# Editing a nanobody against a YbgC/FadM thioesterase

The surface covered by this nanobody lies mainly on a helix and loop near the C-terminus of its target, a YbgC/FadM family acyl-CoA thioesterase from Pseudomonadota, and extends to a neighbouring strand. All structures and binding outcomes here are computed, not measured.

Target: MPIRVYYEDTDLSGVVYHANYLRFMERARTEFFRLAGVTKMADLESEEPTAWAIREVRASYLKPARVDDTLTVKTTLVAISGARIEAVQKIYAGDNLLMEGWIQACIITLKGQPRRLPQSLRDLLTPFLVETDT

Starting nanobody: QVQLVESGGGSVQAGGSLRLSCAASGSSVSILSMGWYRQAPGKQRELVAAITRDGREFYADFVKGRFTISRDNAKNTVYLQMNSLKPEDTAVYYCKASQEDSSDDGEVRVYWGQGTQVTVSS

A model of the two together, with the target as the first chain:
Amino acid sequence: MPIRVYYEDTDLSGVVYHANYLRFMERARTEFFRLAGVTKMADLESEEPTAWAIREVRASYLKPARVDDTLTVKTTLVAISGARIEAVQKIYAGDNLLMEGWIQACIITLKGQPRRLPQSLRDLLTPFLVETDT
Amino acid sequence: QVQLVESGGGSVQAGGSLRLSCAASGSSVSILSMGWYRQAPGKQRELVAAITRDGREFYADFVKGRFTISRDNAKNTVYLQMNSLKPEDTAVYYCKASQEDSSDDGEVRVYWGQGTQVTVSS
């Protein structure tokens, strides 16, 4: 997924402010879900409404990005369980790895209680799973 | 547990066709998520096509309508029909199966075949 860096993405140092990489990752995850056929980020029509939530993020900021850089965010689904998914997300400028992240996501009720992933959702995501624990 | 054996690879001229087969054992293809991945030398393994347990099909953008995934439950086999082949399609093609563990926390397990070489010459 391509992203162009704009002036608003940078701080006084002239490089992308670190929190904005998380926003780029979120955009890439949304596009990944669309590719898989997941078109709703929340199920608000059911008797118990739910939405996606990020439970954990780990990030390593390796090299800076600057205004007018064209970045590529690569998303790899690496684990699916009954309650969680895990993805590795890497951000490149050309061949240069700038940022590496790992996220764990789950589904919560609107009051913040965790719920298991619906089977239909797991079925949609499973074709994209590349790595798992044995 | 699940074992996958690919066949049908080989050499073909640009514009030609090949049909890859993936014979599964240890589980039924009707209850697995099945897919085809490819890897060219020096490149990362990439998804080509997949079919879900309920028959939903997915194709990578570079396929552009040239490939079709299908499933034959009677033969416990998944196919990749590859038409209008290009030199860029040259790679080792891997069959993948995904199985949900019904006895645990629902963790999804992934199984790979050994791969079959596809070579497309110009």

Numbering is sequential along each chain, not by an antibody scheme. Edited residues always belong to the binder. Each mutant is made from, and compared with, the working design, the best one so far.

## 1. R53→E, K96→L

R53 in CDR2 forms a salt bridge with target D123, and K96 in CDR3 hydrogen-bonds to the backbone of target T126, P127 and L129. The mutant is predicted to bind far worse.

No reliable complex emerges. Glutamate would repel target D123 and leucine cannot replace the lysine's hydrogen bonds, so either edit could be responsible.

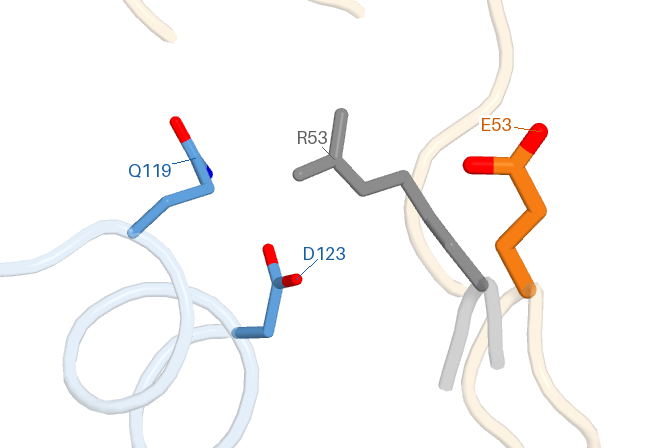
R53→E on the earlier pose near target Q119 and D123, with the old side chain gray, the new one orange and target residues blue. Here and below, any dashes link polar atoms that lie close in one sampled model; the text counts only contacts that most of the models share.

## 2. K96→L, S98→Y, E107→G, R109→F

All four edits fall in CDR3. K96 bonds to the target backbone, S98 and R109 graze target T126 and T132 respectively, and E107 lies near like-charged target D133. With these edits, predicted affinity falls sharply.

The binder finds no settled position. K96→L is shared with mutant 1, making its lost hydrogen bonds a plausible common cause.

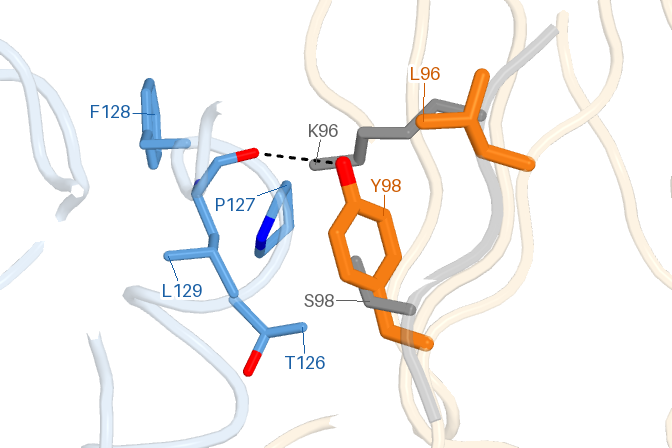
K96→L and S98→Y beside target T126, P127, F128 and L129.

## 3. F58→A, V108→S

F58 in CDR2 rests against target P127 and F128. V108 in CDR3 contacts target I80 and L129 and pairs with the I80 backbone. The modelled binder badly underperforms the working design.

Its placement is uncertain. Both edits remove nonpolar surface, probably leaving two hydrophobic patches poorly covered.

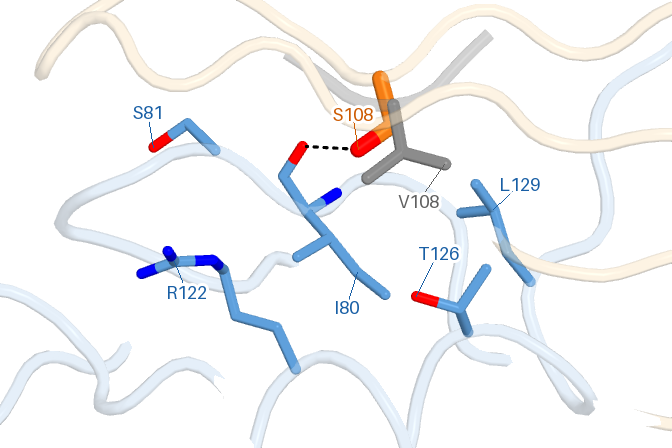
V108→S among target I80, T126 and L129.

## 4. S102→P, G106→D

Within CDR3, S102 has no lasting target contact, and G106 only brushes target I80, S81 and G82. This mutant is a better predicted binder and becomes the working design.

D106 forms salt bridges with target R116 and R122, and binder D105 gains one with R116. Charge complementarity may contribute, as may loop stiffening by P102, which still makes no steady contact.

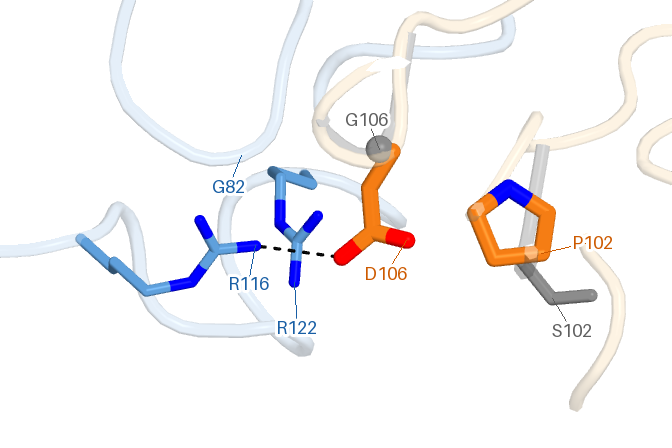
G106→D and S102→P with target G82, R116 and R122.

## 5. D106→G, V110→D

D106 pairs with the two target arginines, while V110 in CDR3 lies against target L129. Under these edits, computed affinity moves steeply downward.

G106 loses both salt bridges. D110 still touches target L129 and gains a backbone hydrogen bond to target E131, but brings its negative charge near that glutamate. Repulsion probably compounds the lost bridges.

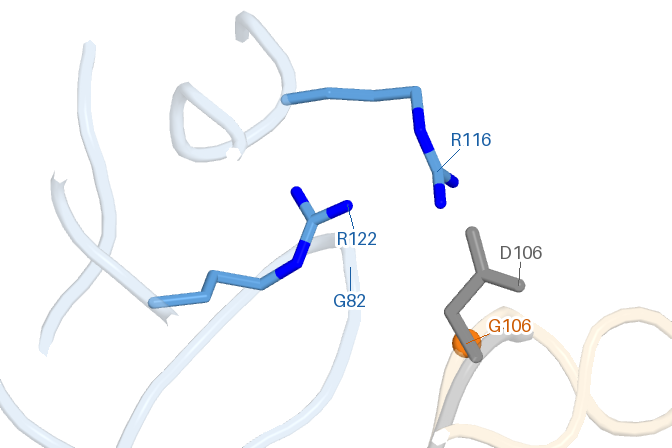
D106→G near target G82, R116 and R122.

## 6. S33→G, R53→L, F58→I, V108→F

S33 in CDR1 touches target T126, and R53 pairs with target D123. F58 now contacts target L35 and F128, and V108 sits against target I80 and L129. The binder is expected to bind much less readily.

No dependable pose results. A salt bridge and an aromatic ring are removed, and F108 may be too bulky, but these effects cannot be separated.

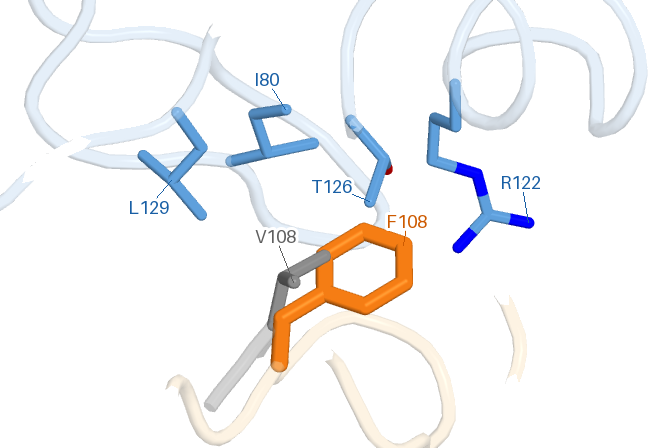
V108→F on the earlier pose, beside target I80, T126 and L129.

## 7. F58→D, D106→R

F58 covers target L35 and F128, and D106 bridges to target R116 and R122. The mutant is predicted to bind far worse.

The complex is unresolved. Both edits appear mismatched, putting a charge on a hydrophobic patch and an arginine beside two others.

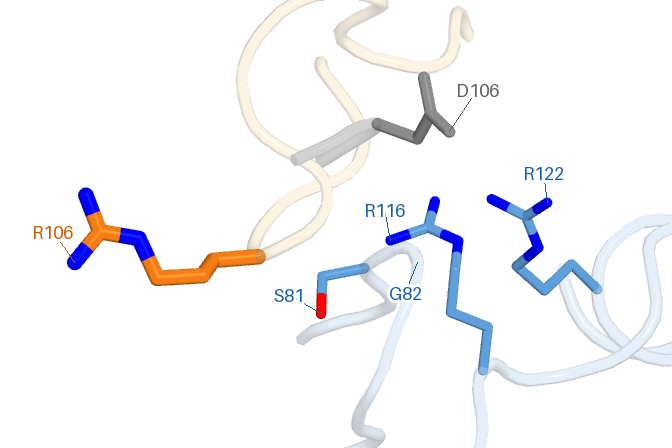
D106→R on the earlier pose, near target R116 and R122.

## 8. S33→D, R53→K

S33 sits against target T126, and R53 forms the salt bridge with target D123. With these edits, modelled affinity drops a long way.

The binder cannot be placed with confidence. Lysine keeps the charge but may lack arginine's reach, while D33 adds an acid not far from target D123.

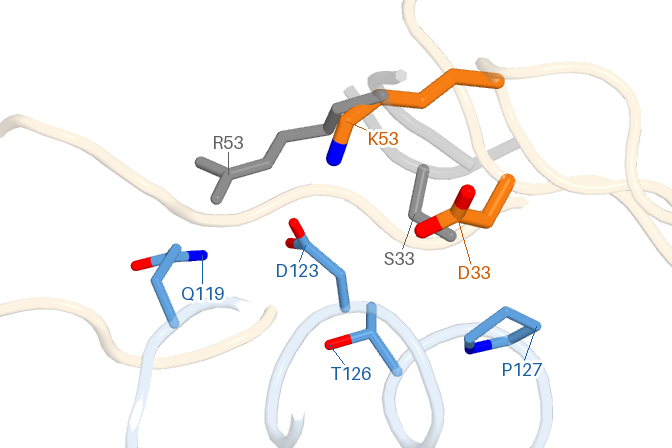
S33→D and R53→K with target Q119, D123, T126 and P127.

## 9. S33→R, F58→L

S33 meets target T126, while F58 lies on target L35 and F128. In the prediction, the binder falls well short of the working design.

No convincing arrangement is found. Arginine may crowd the target helix, and leucine, though hydrophobic, may cover less than the ring does.

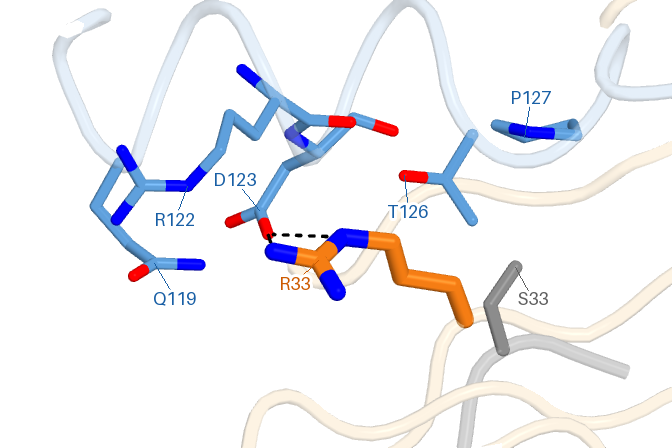
S33→R beside target D123, T126 and P127.

## 10. A50→L, T52→R, R53→K, E100→Y

In CDR2, A50 contacts target P127, T52 skims target D123 and P127, and R53 pairs with D123. E100 in CDR3 hydrogen-bonds to target Q119 and bridges to R122, although it lies near acidic D123. This mutant is a much worse predicted binder.

It has no trustworthy pose. Larger side chains may collide with target P127, and tyrosine cannot keep the salt bridge to target R122.

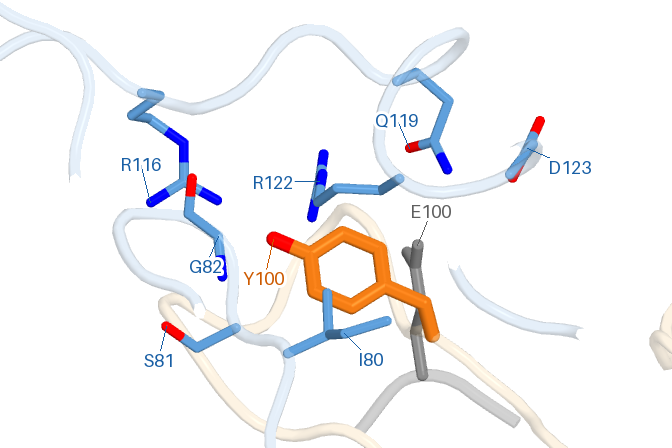
E100→Y on the earlier pose, near target Q119, R122 and D123.

## 11. S98→A, E107→Y

S98 lightly touches target T126, and E107 now grazes target I80 and S81. Under these edits, predicted affinity moves upward, and both are carried forward.

A98 remains a marginal contact, while Y107 settles against target A79. The added packing is a likely contributor, although neither edit is tested alone.

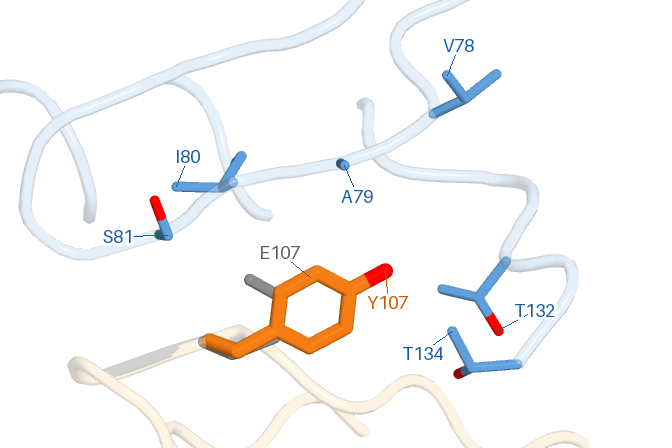
E107→Y beside target A79, I80 and S81.

## 12. R56→T, E57→T, R109→Y, V110→I

In CDR2, R56 just reaches target L124, and E57 has no steady partner. In CDR3, R109 hydrogen-bonds to target T134, and V110 contacts target L129. The binder is expected to bind more readily, and all four edits enter the working design.

I110 spans target L129, V130 and E131, and binder L32 gains contact with target D123. The threonines change little, and Y109 has no persistent contact. Broader packing may outweigh the lost hydrogen bond.

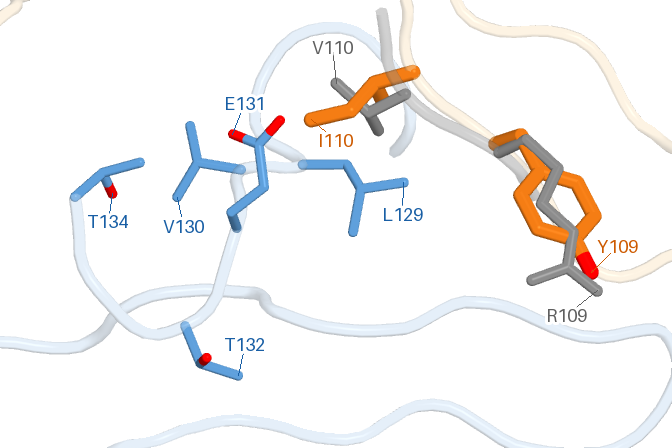
V110→I and R109→Y with target L129, V130, E131 and T134.

## 13. L32→N, S33→E, D105→R, Y107→W

L32 in CDR1 contacts target D123 and T126, while S33 now hydrogen-bonds to T126 and touches P127. D105 bonds backbone to backbone with target G82 and bridges to R116, and Y107 rests on target A79. The mutant is predicted to bind far worse.

No clear binding mode remains. Repulsion between R105 and target R116 is one plausible cause, and disrupted CDR1 packing is another.

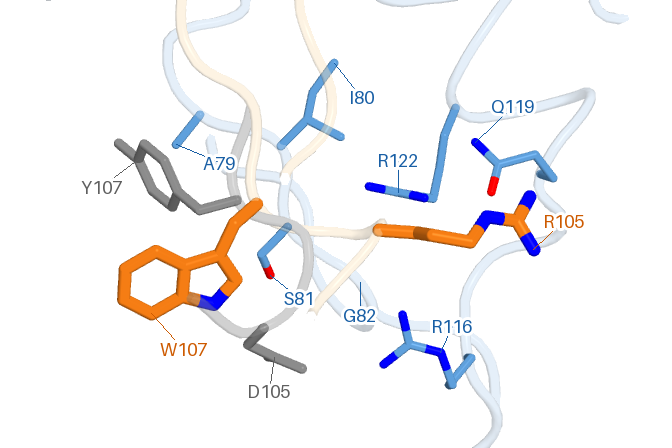
D105→R and Y107→W on the earlier pose, near target A79, G82 and R116.

## 14. D106→Y, I110→V

D106 now bridges only to target R116, and I110 covers target L129, V130 and E131. With these edits, computed affinity holds roughly steady, and the working design is kept.

Y106 makes a backbone hydrogen bond to target R122, V110 contacts target L129 and T132, and binder L32 loses its contact with target D123. The salt bridge at position 106 therefore appears replaceable.

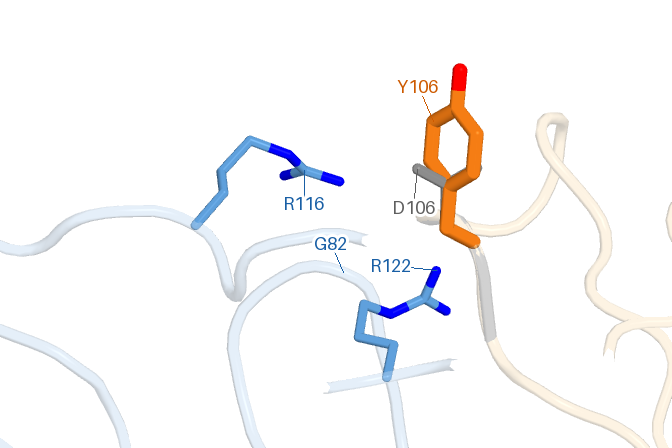
D106→Y beside target G82, R116 and R122.

## 15. S33→L, T52→N, A98→R, Y107→M

S33 bonds to target T126 and touches P127, while T52 brushes target D123, L124 and P127. A98 now sits against target T126, and Y107 against A79. The modelled binder trails the working design by a wide margin.

Its position is again unsettled. L33 and R98 both add bulk near target T126, suggesting crowding.

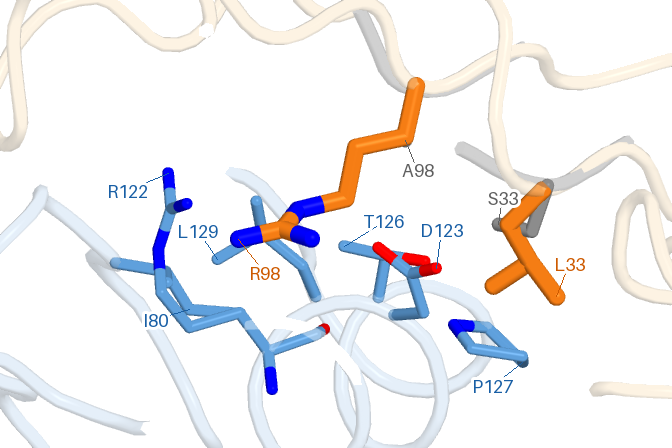
A98→R and S33→L on the earlier pose, near target T126 and P127.

## The final design

Mutant 12 is the best overall, with a confidently modelled interface and far better predicted binding than the start. It carries R56→T, E57→T, S98→A, S102→P, G106→D, E107→Y, R109→Y and V110→I.

Final nanobody: QVQLVESGGGSVQAGGSLRLSCAASGSSVSILSMGWYRQAPGKQRELVAAITRDGTTFYADFVKGRFTISRDNAKNTVYLQMNSLKPEDTAVYYCKAAQEDPSDDDYVYIYWGQGTQVTVSS

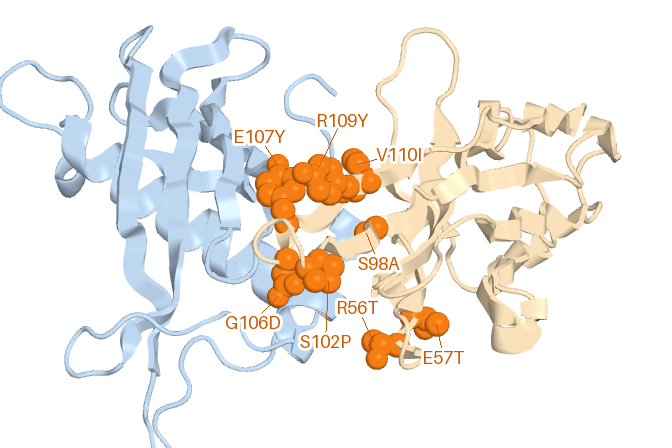
The final complex, with the target pale blue, the binder pale orange and side chains that differ from the start as orange spheres.

## What the predictions favor

Because edits always come in groups, each positional preference is an inference. Along the target helix, the predictions favor small binder residues (S33, A50, A98) against T126 and P127, with K96 bonding to the nearby backbone. Binder R53 suits target D123, while acidic E100 and D105 suit target R122 and R116. Position 106 accepts aspartate or tyrosine.

Nonpolar contacts complete the interface: binder F58 on target L35 and F128, Y107 on A79, V108 on I80 and L129, and isoleucine or valine at 110 on L129. Unedited framework residues Y37, L47 and W112 add contacts along target P127 to E131.

The changes to avoid are bulk at binder position 33, replacement of R53, F58, K96 or V108, positive charge facing the target's arginines, and acids beside target D123 or E131 without a compensating partner.